Biochemist: The target is the mRNA interferase YoeB from the Parcubacteria group: MRIFFTSRFERSFKGLVSQLQQLARMKIDLFRESPFHPTLHTHKLSNSELWAFSVDNKNRVIFRFQKDGEALLINIGDHSIYRKIA

The starting nanobody, numbered sequentially along its chain, is: QVKLQESGGGLVQPGGSLRLSCASSVPLSRFDAMGWYRQAPGKQRELVAGIIDNGVTFYADSVKGRFTISRDDAKNTVFLQMNSLTTEDTAVYYCNAFVNEDGESYHYWGQGTQVTVSS

The two are predicted to dock like this:
Amino acid sequence: MRIFFTSRFERSFKGLVSQLQQLARMKIDLFRESPFHPTLHTHKLSNSELWAFSVDNKNRVIFRFQKDGEALLINIGDHSIYRKIA
Amino acid sequence: QVKLQESGGGLVQPGGSLRLSCASSVPLSRFDAMGWYRQAPGKQRELVAGIIDNGVTFYADSVKGRFTISRDDAKNTVFLQMNSLTTEDTAVYYCNAFVNEDGESYHYWGQGTQVTVSS
């Protein structure tokens, strides 16, 4: 599955500590292969087109599925990133 | 109790086609996503195709353009149309349904159906 990143995701990712960046890359690679793999805890956010998966127990990736079967990764970070979604 | 049952597997020659079906004991609207996975001997189970509750579909790169996932809500059934089959497609194919409830992720699996592509 092809993945794209928003500018917001890229800014948030650069702000993570190096160890968390490495873990996030591993989880994103797993998401590419199996977006509903149990370790990702993928779930839908309310009645929106937005979804999330876990990087660790505190950190999440917010994303959506695109009509062409690709995924757009919108933001990454702790639980506060849910407040930044419209 | 959620129960998924696959059918439509079998032996087919390279270049052939098969259509897999997965019947659900409950309405498909209960699930956030459904999909097909496959496992070849000695390999890990891998995603083949998925469909989410709003109808968006996605595919593994190895099958894109050859396989089509679809759903029929009236029949509680998900399909996988497999065209242009090669020996690399030989595997047990599993139906999966996914739902997240109360912060917990649930996967339901069928028992699998064998697809064998051989000349």

Structural biologist: All structures and binding effects here are computed, not measured, and may be mistaken.

Biochemist: Round one tries A33V/N54D in the nanobody. What do those residues touch?

Structural biologist: A33 in CDR1 rests against target F36, and N54 in CDR2 grazes target E49. The pair is predicted to diminish binding sharply, and no reliable complex emerges. Valine may crowd F36, or aspartate may repel E49.

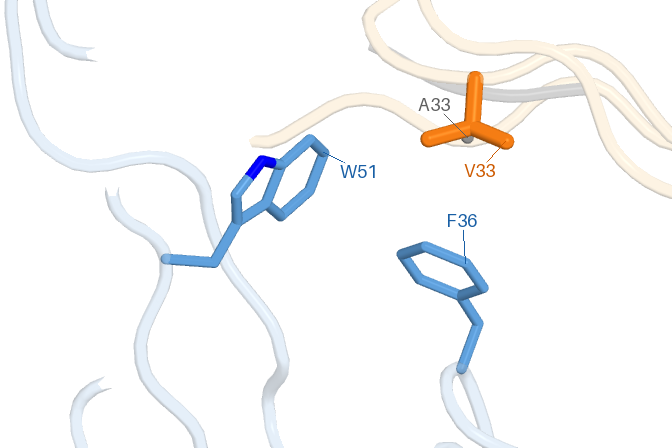
A33V near target F36 and W51, with the old side chain gray, the new one orange and target residues blue. The close-ups each come from a single predicted structure, whose polar contacts are dashed; only those that persist from model to model count as bonds in the text.

Biochemist: What about N100T/D102R, in CDR3?

Structural biologist: N100 contacts target H43, while D102 has no steady partner. Predicted binding gets a boost, making this the parent. T100 keeps H43 and hydrogen-bonds to the target's K44 backbone, which may help. R102 has no steady partner either, though a charge effect remains possible.

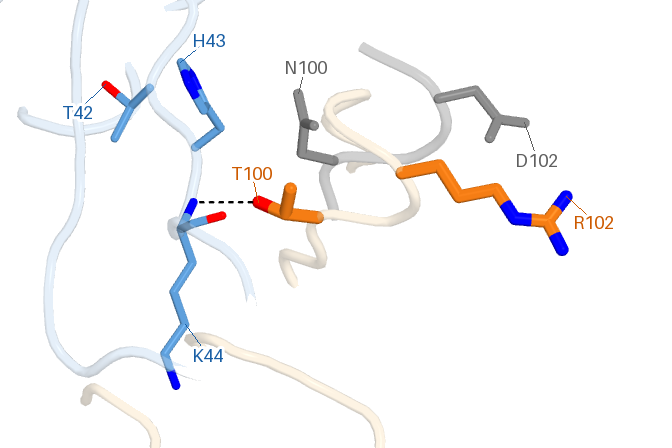
N100T/D102R with target T42, H43 and K44.

Biochemist: And F98Y/S105Q, in the same loop?

Structural biologist: F98 lies against target F36 and W51, and S105 hydrogen-bonds to the target's T42 backbone. These mutations are predicted to boost binding, so both carry forward. Y98 keeps F36 and takes over bonding to the T42 backbone, presumably through its hydroxyl, while the longer Q105 reaches and hydrogen-bonds to target H41. Those gains seem to outweigh T100 losing its backbone bond.

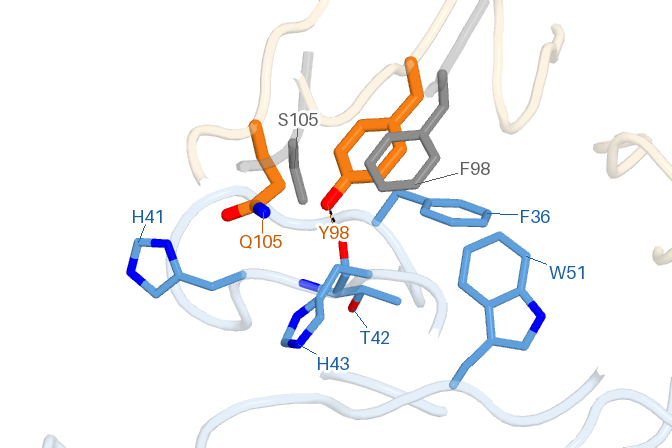
F98Y/S105Q with target F36, H41, T42, H43 and W51.

Biochemist: How does I52M/Y98M fare?

Structural biologist: I52 in CDR2 nestles against target W51 and F65, and Y98 holds target F36 and T42. Predicted binding is greatly diminished, with no dependable placement for the nanobody. Flexible methionines probably replace a branched shape and a hydrogen-bonding ring poorly.

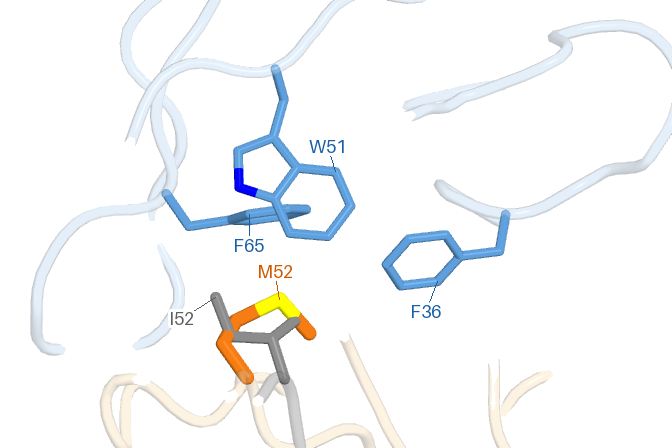
I52M with target F36, W51 and F65.

Biochemist: Next is T100N/Q105N.

Structural biologist: T100 only brushes target T42 and H43, while Q105 leans on and hydrogen-bonds to target H41. The model expects this pair to diminish binding. N100 contacts H43, and N105 keeps the hydrogen bond but loses the snug contact with H41, perhaps because it is shorter.

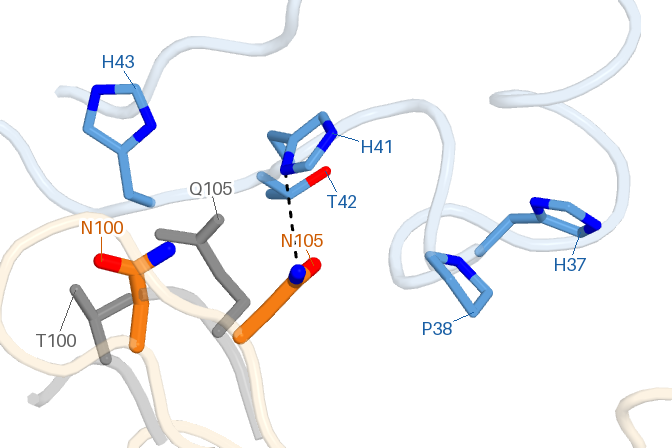
Q105N/T100N with target H37, P38, H41, T42 and H43.

Biochemist: What if T100N comes with Y98F?

Structural biologist: Y98 touches target F36 and bonds to the T42 backbone; T100 skims T42 and H43. Here predicted binding diminishes steeply. N100 again meets H43, but F98 keeps only F36. The previous round shares T100N and suffers less, which points toward the missing hydroxyl.

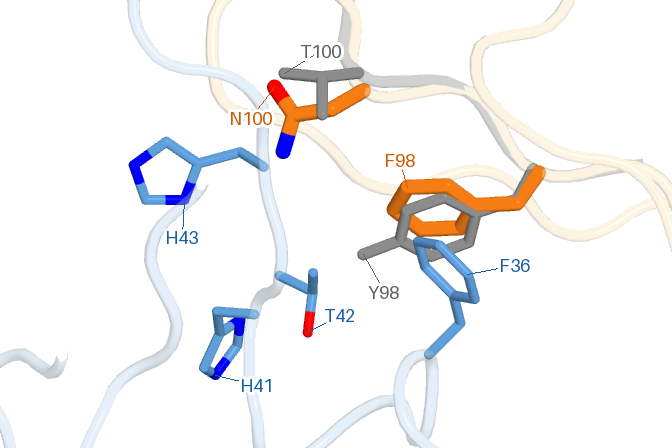
Y98F/T100N with target F36, H41, T42 and H43.

Biochemist: And Y98F alongside I52V?

Structural biologist: I52 sits against target W51 and F65, and Y98 spans target F36 and T42. Again, binding is predicted to diminish greatly. V52 keeps both partners and F98 touches F36 and W51, but the T42 bond disappears, as do the hydrogen bonds from nanobody Q105 and H107. Greasy contacts alone seem insufficient.

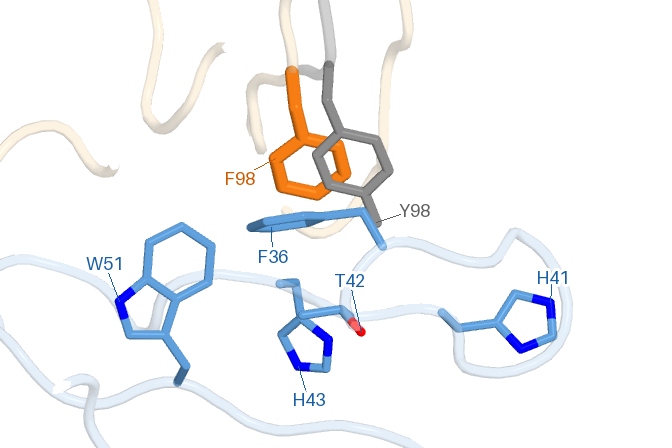
Y98F with target F36, H41, T42, H43 and W51.

Biochemist: What happens in CDR1 with D32N/A33P?

Structural biologist: D32 lightly touches target K44 and W51, and A33 meets target F36. The mutations strongly diminish predicted binding and leave no trustworthy complex. Proline may distort the backbone beside F36, and asparagine gives up a negative charge near K44.

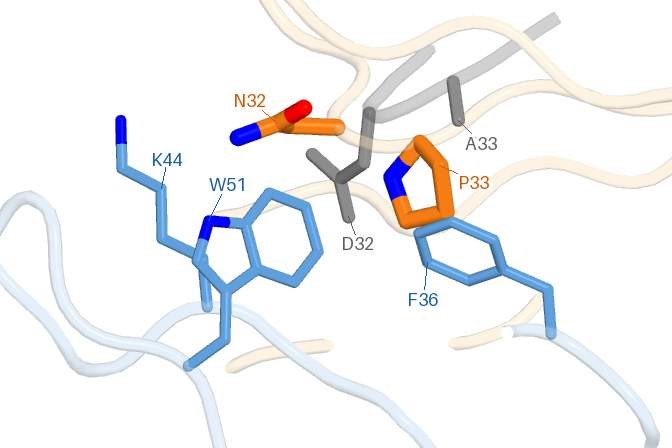
A33P/D32N with target F36, K44 and W51.

Biochemist: Now take D32T/F58P.

Structural biologist: D32 is peripheral, whereas F58 in CDR2 fits among target M1, P35, F36, F65 and G69. Binding is expected to diminish severely, and the model settles on no clear arrangement. Proline likely leaves that largely hydrophobic patch uncovered and may disrupt the nanobody's strand.

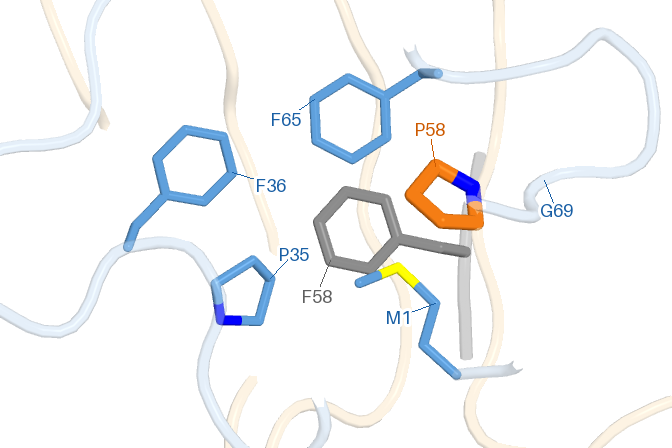
F58P with target M1, P35, F36, F65 and G69.

Biochemist: How about I52F/D53L, in CDR2?

Structural biologist: I52 contacts target W51 and F65, and D53 forms a salt bridge with target K44. Together they are predicted to diminish binding heavily, without a credible bound structure. Phenylalanine may be too bulky, and leucine cannot pair with lysine's charge.

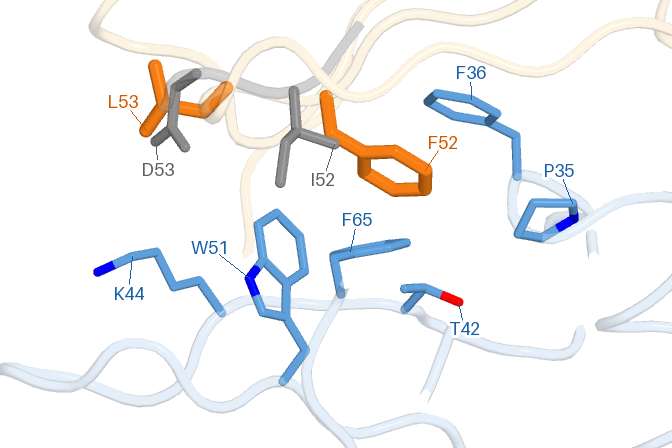
I52F/D53L with target P35, F36, T42, K44, W51 and F65.

Biochemist: Then comes D32T/Y98S.

Structural biologist: D32 grazes target K44 and W51, while Y98 engages target F36 and T42. Predicted binding is much diminished. T32 just brushes W51, S98 scarcely reaches F36, and nanobody Q105 lets go of target H41. Serine has a hydroxyl, but apparently lacks the reach to deliver it to T42.

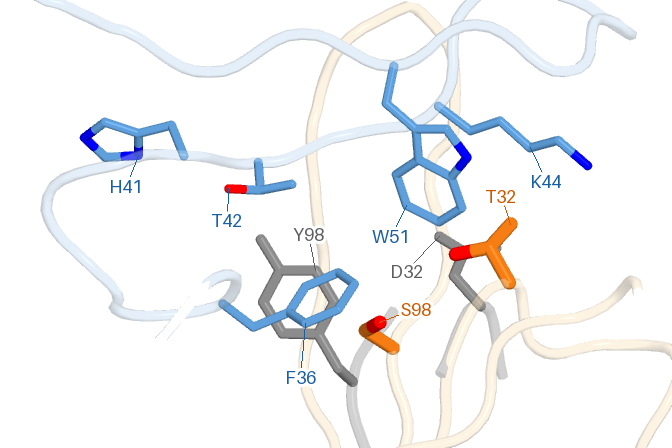
Y98S/D32T with target F36, H41, T42, K44 and W51.

Biochemist: What does V56Y/T100Y do?

Structural biologist: V56 in CDR2 hardly touches target F65 and Q66, and T100 is similarly loose against target T42 and H43. The prediction is a boost in binding, and this becomes the parent. Y56 lies along target F65, Q66 and K67, Y100 meets H41 and H43, and nanobody Q105 adds a bond to the target's P38 backbone. The rings probably cover surface the smaller residues leave exposed, though their shares are inseparable.

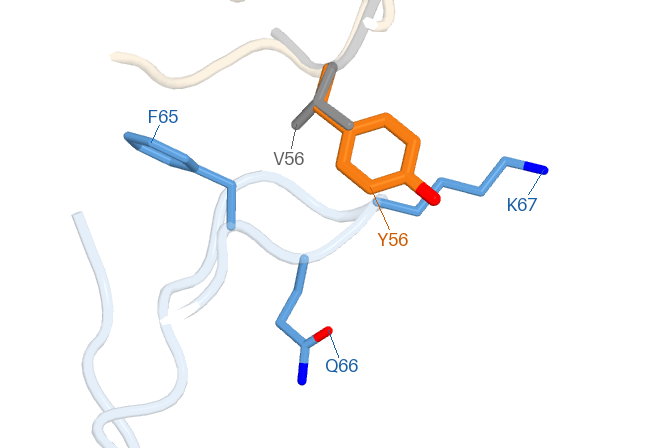
V56Y with target F65, Q66 and K67.

Biochemist: Suppose those positions change again, with Y56T/Y100R.

Structural biologist: Y56 covers target F65 through K67, and Y100 flanks target H41 and H43. This is predicted to diminish binding markedly. T56 makes only glancing contact, while R100 hydrogen-bonds to H43 and the H41 backbone. Those bonds apparently cannot make up for losing the rings.

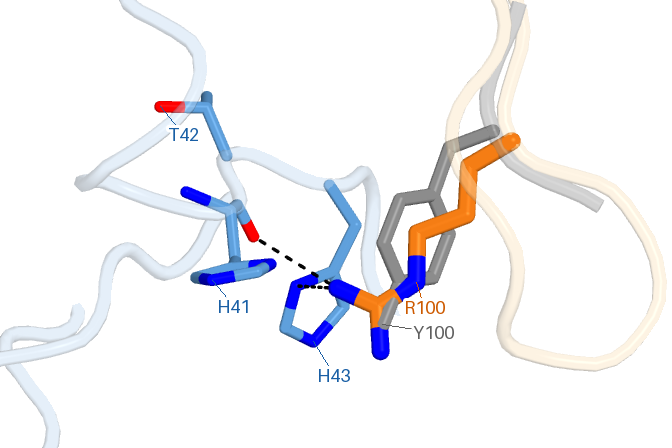
Y100R with target H41, T42 and H43.

Biochemist: And Y56N/Q105S?

Structural biologist: Y56 has that same stretch, and Q105 touches and hydrogen-bonds to target P38 and H41. Modelled binding diminishes. N56 bonds to the target's F65 backbone and keeps K67, but S105 falls almost out of contact. Shorter side chains seem to cover too little.

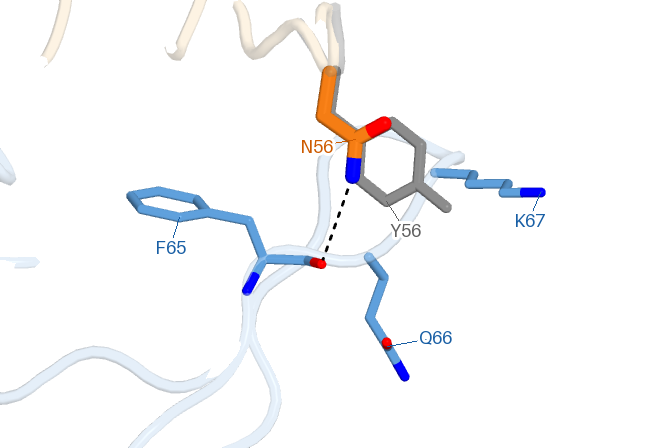
Y56N with target F65, Q66 and K67.

Biochemist: Where does D32N/Y98L lead?

Structural biologist: D32 skims target W51, and Y98 links target F36 and T42. The pair is expected to diminish binding substantially. N32 moves closer to W51, but L98 retains only F36, while nanobody Y100 loses target H41 and Q105 loses target P38. Without the T42 bond, CDR3 may sit less securely.

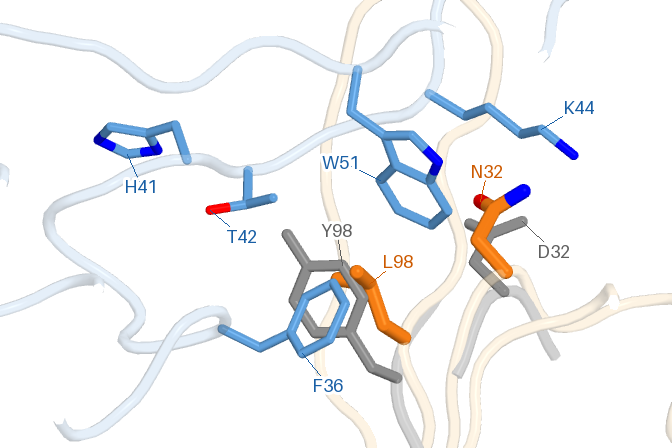
Y98L/D32N with target F36, H41, T42, K44 and W51.

Biochemist: Consider Y56T/Y98R.

Structural biologist: Y56 rests on target F65 through K67, and Y98 on target F36 and T42. Predicted binding diminishes drastically, and no convincing complex forms. Threonine probably covers too little, and charged, flexible arginine may suit F36 poorly.

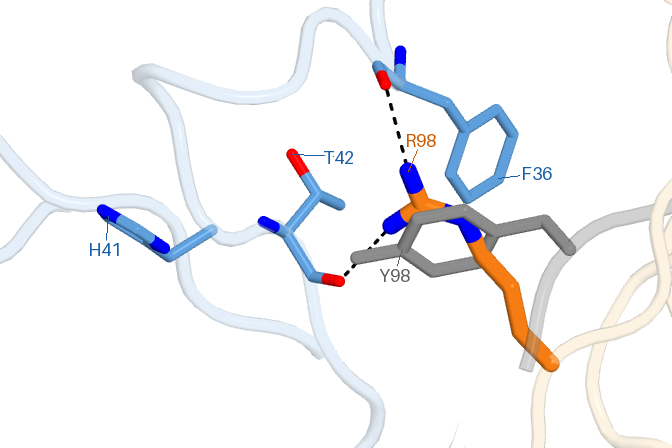
Y98R with target F36, H41 and T42.

Biochemist: What of Y98H/Y100W?

Structural biologist: Y98 contacts target F36 and bonds to the T42 backbone, while Y100 adjoins target H41 and H43. Binding is predicted to stay about level, so the parent stands. H98 preserves both interactions, and W100 keeps both histidines. This suggests that 98 needs a ring able to hydrogen-bond, while 100 accepts another large aromatic.

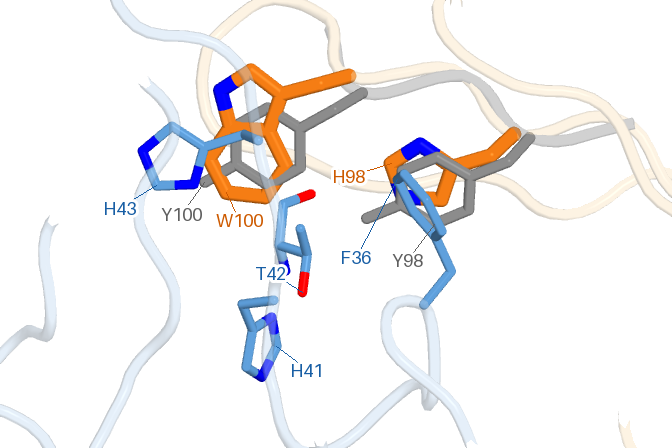
Y98H/Y100W with target F36, H41, T42 and H43.

Biochemist: And I52M/Y98S?

Structural biologist: I52 now touches target F36 as well as W51 and F65, and Y98 bridges F36 and T42. The mutations are predicted to diminish binding greatly, leaving the nanobody's position uncertain. Serine probably falls short again, so methionine's own effect is unclear.

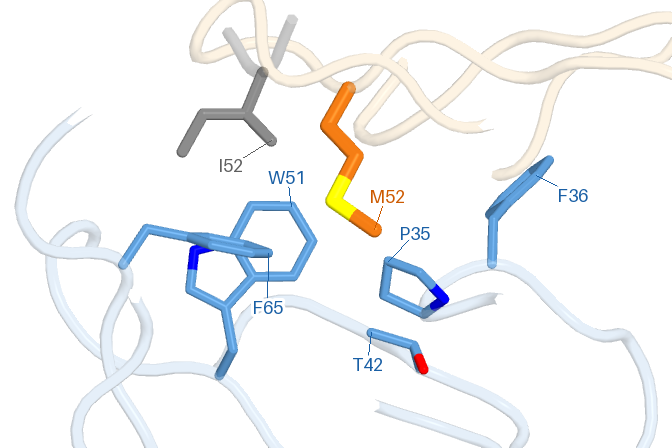
I52M with target P35, F36, T42, W51 and F65.

Biochemist: Which design comes out best overall?

Structural biologist: The parent from round twelve, carrying V56Y/F98Y/T100Y/S105Q on top of the earlier changes at 100 and 102. Relative to the start, that is V56Y/F98Y/N100Y/D102R/S105Q. It has a confidently modelled interface and a large predicted boost in binding: QVKLQESGGGLVQPGGSLRLSCASSVPLSRFDAMGWYRQAPGKQRELVAGIIDNGYTFYADSVKGRFTISRDDAKNTVFLQMNSLTTEDTAVYYCNAYVYERGEQYHYWGQGTQVTVSS

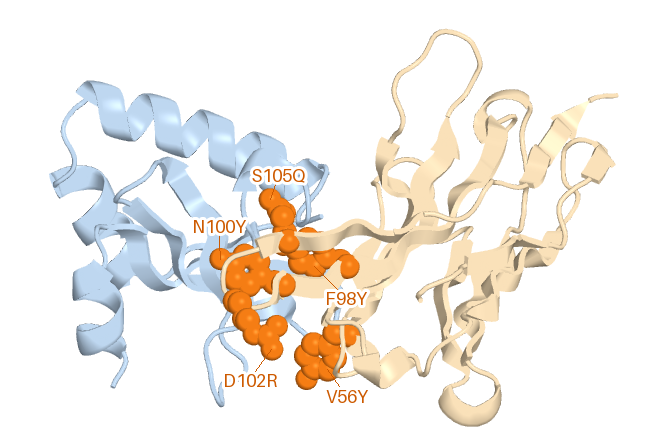
The final complex, with the target pale blue, the nanobody pale orange and side chains that differ from the start as orange spheres.

Biochemist: So what does this target want from a binder?

Structural biologist: The predictions favor surrounding target F36 with nanobody A33, I52, F58, Y98 and H107, the last also bonding to its backbone. I52 and F58 extend that hydrophobic contact to target F65, and D53 supplies a negative charge for target K44. Position 98 does best with a ring that hydrogen-bonds to the target's T42 backbone, tyrosine or possibly histidine. At the edges, the predictions favor tyrosine at 56 along target F65 through K67, a large aromatic at 100 against target H41 and H43, and glutamine at 105 to reach target P38 and H41.

They argue against losing the ring or hydrogen bond at 98, shortening 56 or 105, replacing I52 or D53, enlarging A33, and putting proline at 33 or 58. Since the mutations all come in pairs, each single-position preference remains an inference.